Q: The starting design is an antibody Fv against the UPF0045 protein ECM15 from Eremothecium gossypii.

Target: MSKLHTLVDICMVPLGTSSPSVSDYVTKIEKRIRESHLKSTMHSFGTTIEGPWDEVMSLIGQLHEYSHELGYVRIHTEMRLGTRTDKQQTAQDKVDVVEKKLSDY

Starting design: VH: EVQLVQSGAEVKKPGSSVKVSCKASGGTFSRYAFSWVRQAPGQGLEWMGAIIVQFGRTNYAQKFQGRVTITADESTSTAYMELSSLRSEDTAVYYCARHKFFPYYFDYWGQGTLVTVSS VL: NFMLTQPHSVSESPGKTVTISCTRSSGSIGDFFVQWYQQRPGSAPTTVIYEDDQRPSGVPDRFSGSIDSSSNSASLTISGLKTEDEADYYCQSRDSTNKEVIFGGGTKLTVL

How does it sit?

A: Every structure and outcome here is computed, not measured. Numbering is sequential along each chain, and binder residues are marked heavy or light.

The light chain meets a charged target helix, with light Asp52, Glu51, Asp31 and Arg94 forming salt bridges to target Lys31, Arg32, Arg34 and Glu35, respectively. Heavy Phe55, Phe101 and Phe102 lie along the target helix spanning Asp54 to Gln62, while heavy Ile52 and Arg57 rest against target His37 in a loop.

Q: Is binding lower or higher with tyrosine in place of light Gly30, glutamate in place of light Asp52 and tyrosine in place of light Arg94?

A: Neither; predicted binding is essentially the same. Light Tyr30 adds contact with target Thr27 and light Glu52 keeps the bridge to Lys31, but light Tyr94 only rests against Glu35, without arginine's polar bonds. The start remains the current lead.

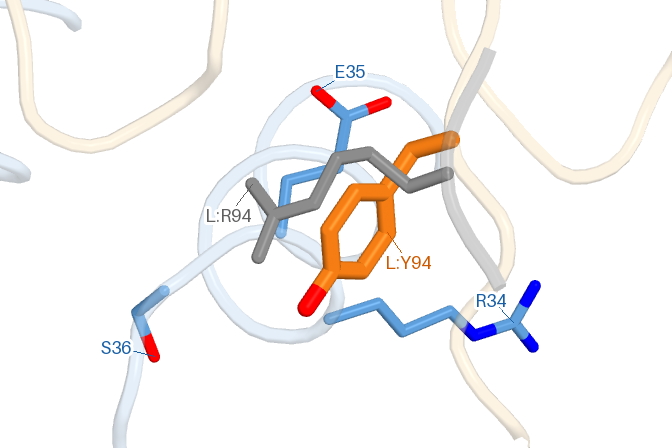
Tyrosine (orange) in place of light Arg94 (gray), with target Arg34, Glu35 and Ser36 (blue). These views use one predicted model apiece and draw its polar contacts as dashes; the discussion ignores those that don't recur across predictions.

Q: Is serine in place of heavy Pro103, with threonine in place of heavy Tyr104, a gain or a loss?

A: A predicted gain, and both carry forward. Serine makes less contact than proline with target Arg32 and Glu35, but threonine hydrogen-bonds to Glu35, which tyrosine only grazed. That may outweigh the salt bridge lost by light Arg94, though neither substitution is tested alone.

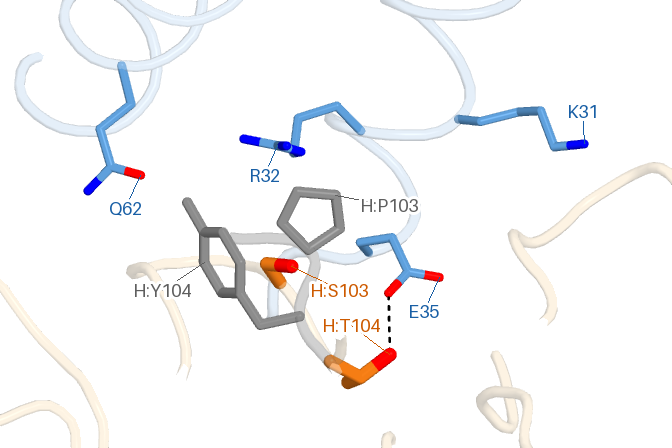
Serine and threonine in place of heavy Pro103 and Tyr104, with target Arg32 and Glu35.

Q: Would arginine in place of heavy Lys100 and threonine in place of heavy Phe101 strengthen the grip?

A: No, modelled binding stays roughly where it was. The salt bridge to target Glu69 disappears and packing against Gln62 fades, so neither seems essential.

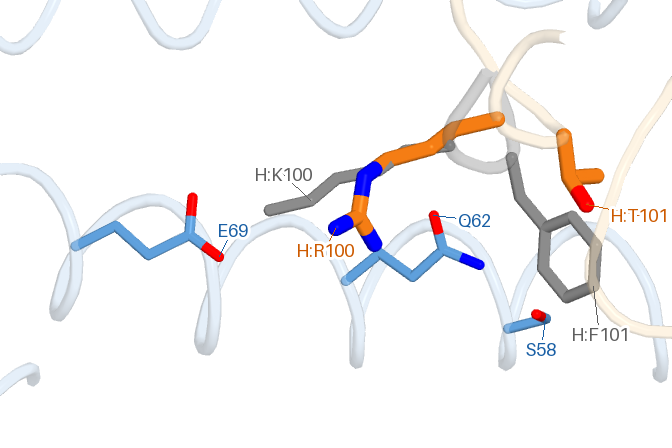
Arginine and threonine in place of heavy Lys100 and Phe101, with target Gln62 and Glu69.

Q: Is glutamate in place of both light Gly30 and light Asp52 likely to be harmful?

A: No, it is predicted to be neutral. The backbone hydrogen bond and salt bridge to target Lys31 both survive, the longer acid offering the same charge as aspartate.

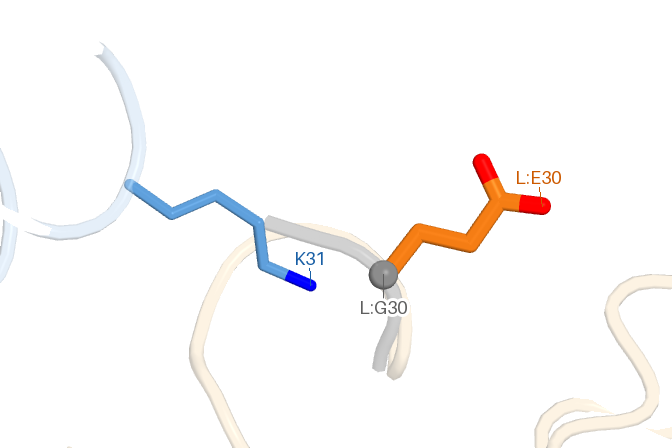
Glutamate in place of light Gly30, with target Lys31.

Q: Is binding lower or higher with aspartate in place of light Ser96?

A: Higher, as predicted, making this the current lead. Neither residue touches the target steadily, and contacts shift around heavy Phe55, Phe101 and Phe102 without clearly explaining the gain.

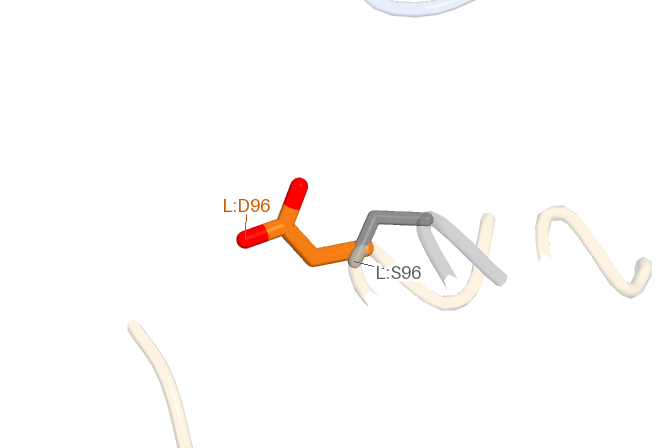
Aspartate in place of light Ser96, with no target residue near enough to draw.

Q: Is it a gain or a loss to put glutamine in place of heavy Phe101, serine in place of light Asp31 and phenylalanine in place of light Arg94?

A: Seemingly a wash in the predictions. Glutamine trades packing for hydrogen bonds to target Ser58 and Gln62. The light chain gives up aspartate's bonds to target Arg34 and arginine's to the Glu35 backbone, perhaps offsetting them.

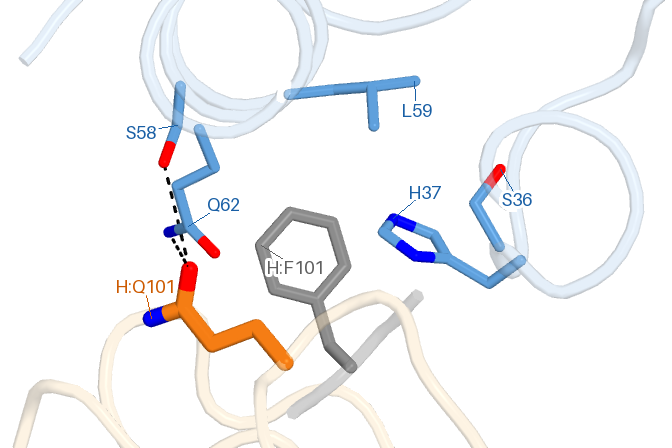
Glutamine in place of heavy Phe101, with target Ser58 and Gln62.

Q: Would isoleucine in place of heavy Thr28 and serine in place of light Asp31 tighten the grip?

A: No, expected binding holds about level. Heavy position 28 has no steady contact either way. Serine again loses the bonds to target Arg34, though new heavy-chain contacts at the target's ends may compensate.

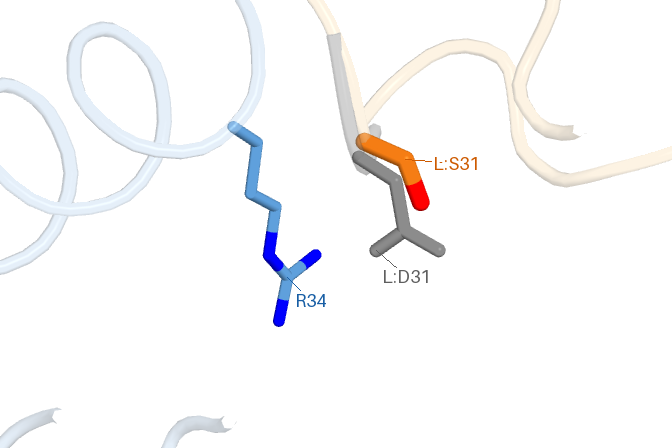
Serine in place of light Asp31, with target Arg34.

Q: Is harm likely from glutamine in place of heavy Phe101, valine in place of light Phe32 and phenylalanine in place of light Arg94?

A: No, a slight benefit is predicted, and all three join the current lead. Glutamine exchanges packing on target Ser36, His37 and Leu59 for a hydrogen bond to Gln62. Light Val32 and Phe94 both lie against target Arg34 and Glu35. Unlike the similar earlier step, this one keeps light Asp31, which may help, but no single substitution can take credit.

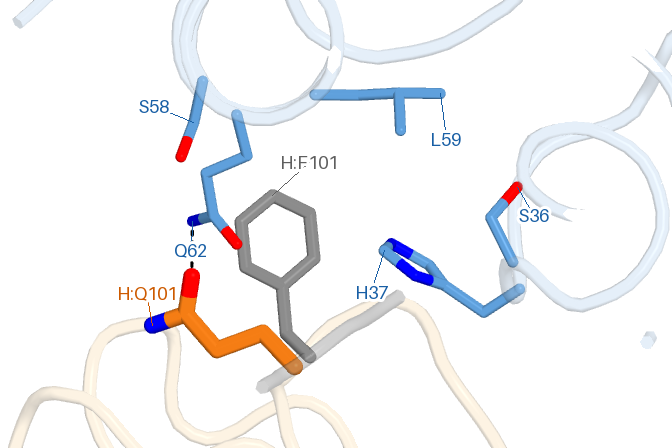
Glutamine in place of heavy Phe101, with target Ser36, His37, Leu59 and Gln62.

Q: Is binding lower or higher with valine in place of heavy Phe55, phenylalanine in place of heavy Asn59 and tryptophan in place of light Lys99?

A: Lower, by prediction. Valine loses the ring's contacts with target Asp54 and Ser58. Of lysine's hydrogen bonds to the target backbone at Arg34, Ser36 and Leu38, tryptophan keeps only Ser36. New packing by heavy Phe59 apparently cannot compensate.

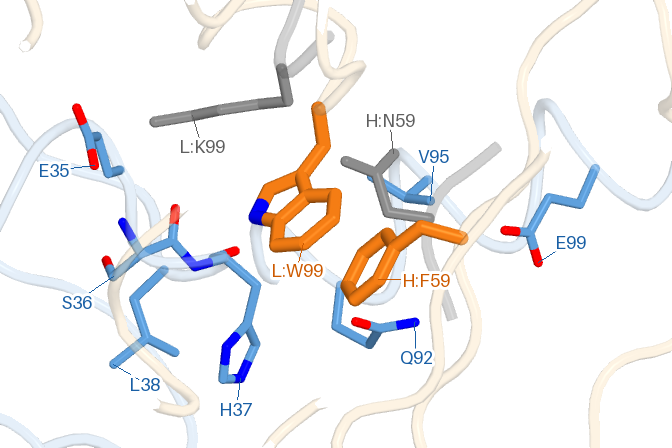
Tryptophan in place of light Lys99 and phenylalanine in place of heavy Asn59, with target Ser36, His37 and Gln92.

Q: Is isoleucine in place of heavy Thr58 a gain or a loss?

A: Seemingly neither, as computed. Isoleucine reaches target Asp96 and Val97 where threonine had no lasting contact, so extra contact need not mean improvement.

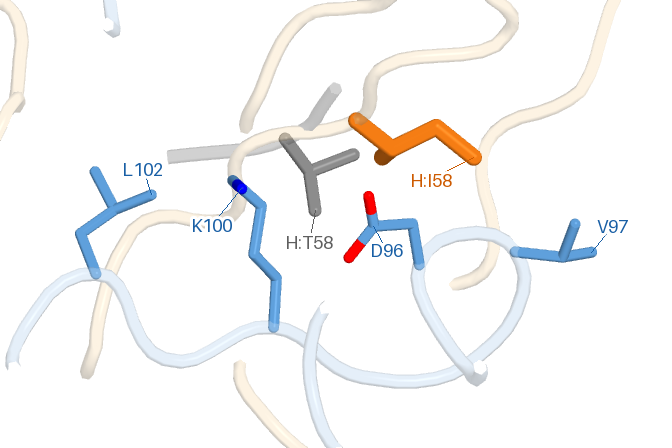
Isoleucine in place of heavy Thr58, with target Asp96 and Val97.

Q: Would serine in place of heavy Arg57 and phenylalanine in place of heavy Gln101 strengthen the grip?

A: No, predicted binding hardly moves. The salt bridge to target Glu55 becomes a hydrogen bond, and the hydrogen bond to Gln62 becomes packing, leaving both partners engaged.

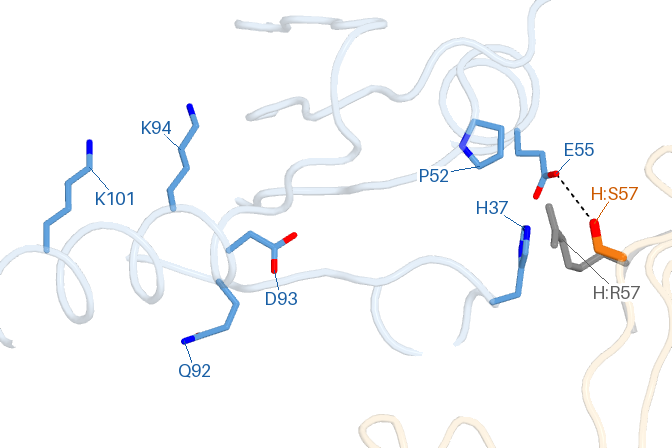
Serine in place of heavy Arg57, with target His37 and Glu55.

Q: Are arginine in place of heavy Lys100 and phenylalanine in place of light Val32 likely to hurt?

A: No, they are modelled as neutral. Arginine preserves the bridge to target Glu69 this time, and phenylalanine still covers Arg34 while losing Glu35.

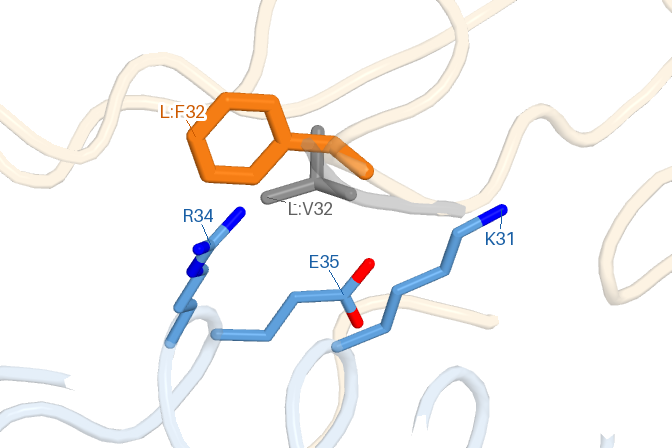
Phenylalanine in place of light Val32, with target Arg34 and Glu35.

Q: Is binding lower or higher with isoleucine in place of heavy Phe102?

A: Essentially the same in the prediction. Also hydrophobic, isoleucine keeps target Ser36, Leu59 and Gln62, exchanging His37 and Ser58 for Arg32 and Leu63. A ring seems optional here.

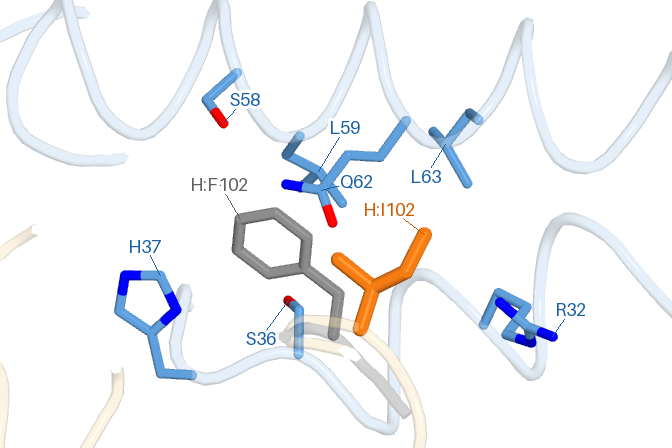
Isoleucine in place of heavy Phe102, with target Leu59, Gln62 and Leu63.

Q: Is lysine in place of heavy Phe55, with tryptophan in place of light Asp96, a gain or a loss?

A: A large predicted loss. Lysine bridges to target Asp54 but abandons the ring's packing, while tryptophan still touches Arg34 without a complementary charge. The binder shifts, and heavy Ile52 leaves target His37. Either substitution could be responsible.

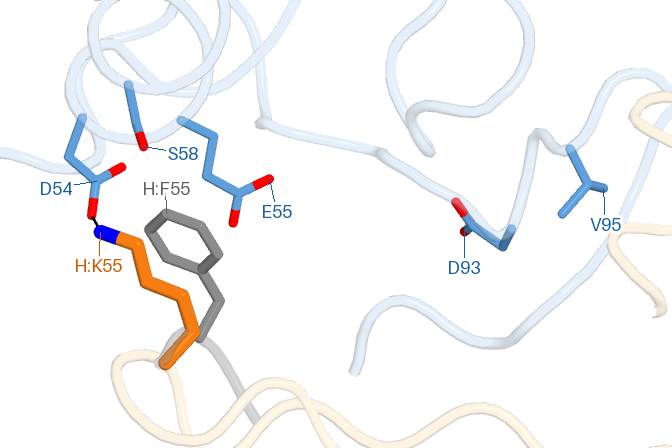
Lysine in place of heavy Phe55, with target Asp54, Glu55 and Ser58.

Q: Would serine in place of heavy Phe102 and tyrosine in place of light Phe33 strengthen the grip?

A: No, computed binding stays about level. Serine replaces broad packing with hydrogen bonds to target Arg32 and Gln62, and tyrosine keeps the ring's contacts while adding a bond to Tyr66. These polar gains may balance the loss.

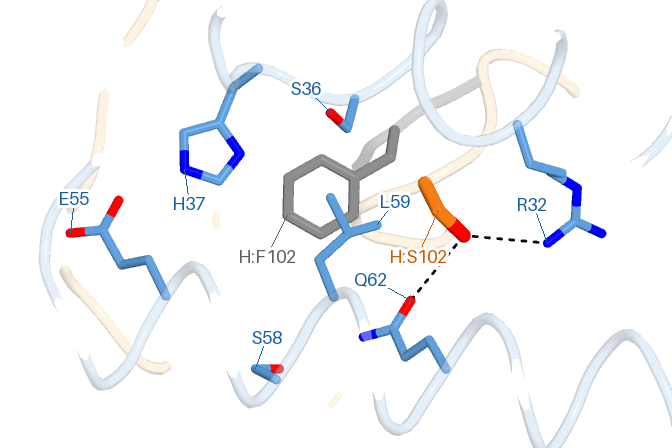
Serine in place of heavy Phe102, with target Arg32 and Gln62.

Q: Is harm likely from tryptophan in place of heavy Phe102, asparagine in place of light Gln35 and tyrosine in place of light Asp96?

A: Yes, harm is predicted. Tryptophan reaches target Leu38 and Glu55, but the binder moves, and heavy Ile52 and Arg57 lose target His37. Asparagine drops a faint contact with target Glu35, and tyrosine stays against Arg34. Added bulk or the lost charge may be the cause.

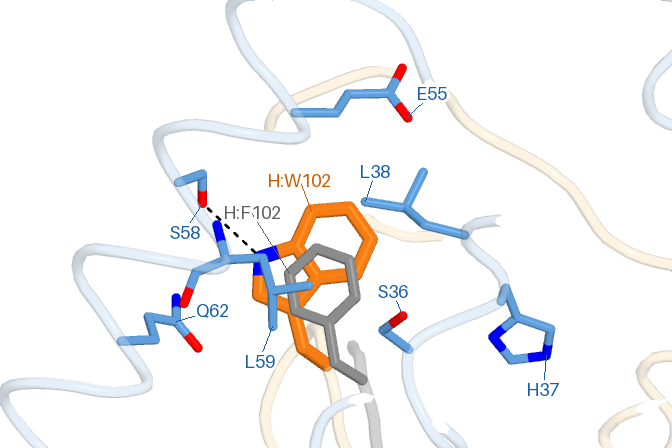
Tryptophan in place of heavy Phe102, with target His37, Leu38 and Glu55.

Q: Is binding lower or higher with histidine in place of both heavy Phe55 and light Val32?

A: Neither; it is expected to be much the same. Heavy His55 still lies against target Asp54 and Glu55 and hydrogen-bonds to Asp54 and Ser58, suggesting another flat ring can serve. Light His32 retains target Arg34 but loses Glu35.

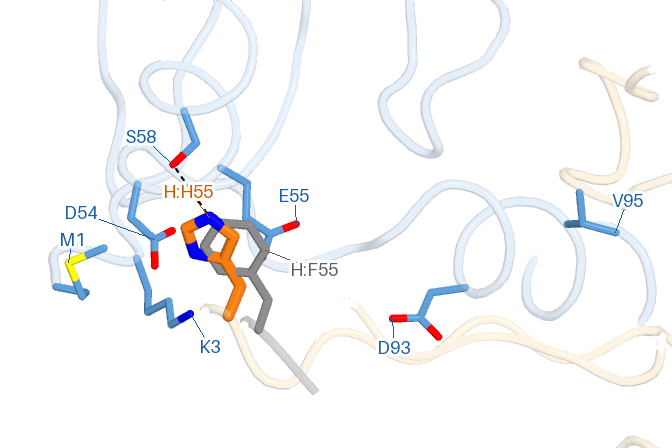
Histidine in place of heavy Phe55, with target Asp54, Glu55 and Ser58.

Q: Which design ranks best overall?

A: The one with heavy Gln101, Ser103 and Thr104 and light Val32, Phe94 and Asp96. Its predicted binding is far better than the start's, and its interface is modelled with confidence.

Final design: VH: EVQLVQSGAEVKKPGSSVKVSCKASGGTFSRYAFSWVRQAPGQGLEWMGAIIVQFGRTNYAQKFQGRVTITADESTSTAYMELSSLRSEDTAVYYCARHKQFSTYFDYWGQGTLVTVSS VL: NFMLTQPHSVSESPGKTVTISCTRSSGSIGDVFVQWYQQRPGSAPTTVIYEDDQRPSGVPDRFSGSIDSSSNSASLTISGLKTEDEADYYCQSFDDTNKEVIFGGGTKLTVL

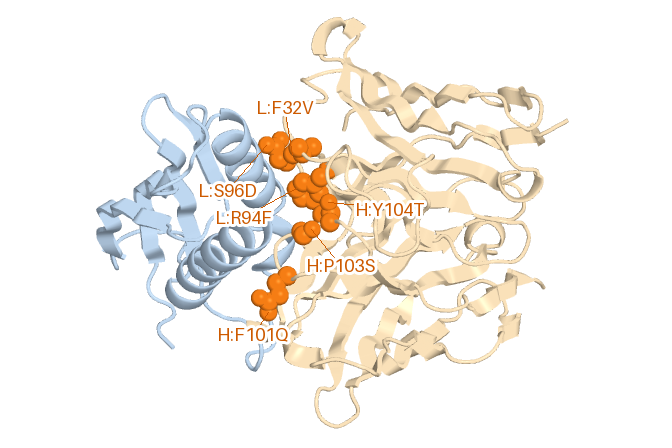
The final complex, target pale blue and binder pale orange, with side chains that differ from the start as orange spheres.

Q: What does this target want from a binder?

A: Along the charged helix, the predictions favor acids at light 31, 51, 52 and 96 near target Lys31, Arg32 and Arg34, and packing from light 32, 33 and 94. They also favor the small polar pair at heavy 103 and 104, with threonine bonding to target Glu35. At the target loop, the best design holds His37 with heavy Ile52 and Arg57, and the backbone with light Lys99.

On the other helix, they favor a ring at heavy 55, accept glutamine or phenylalanine at heavy 101, and tolerate phenylalanine, isoleucine or, alongside light Tyr33, serine at heavy 102. The warnings all come from combined substitutions: avoid valine or lysine at heavy 55, tryptophan at heavy 102, and bulky aromatics at light 96 or 99.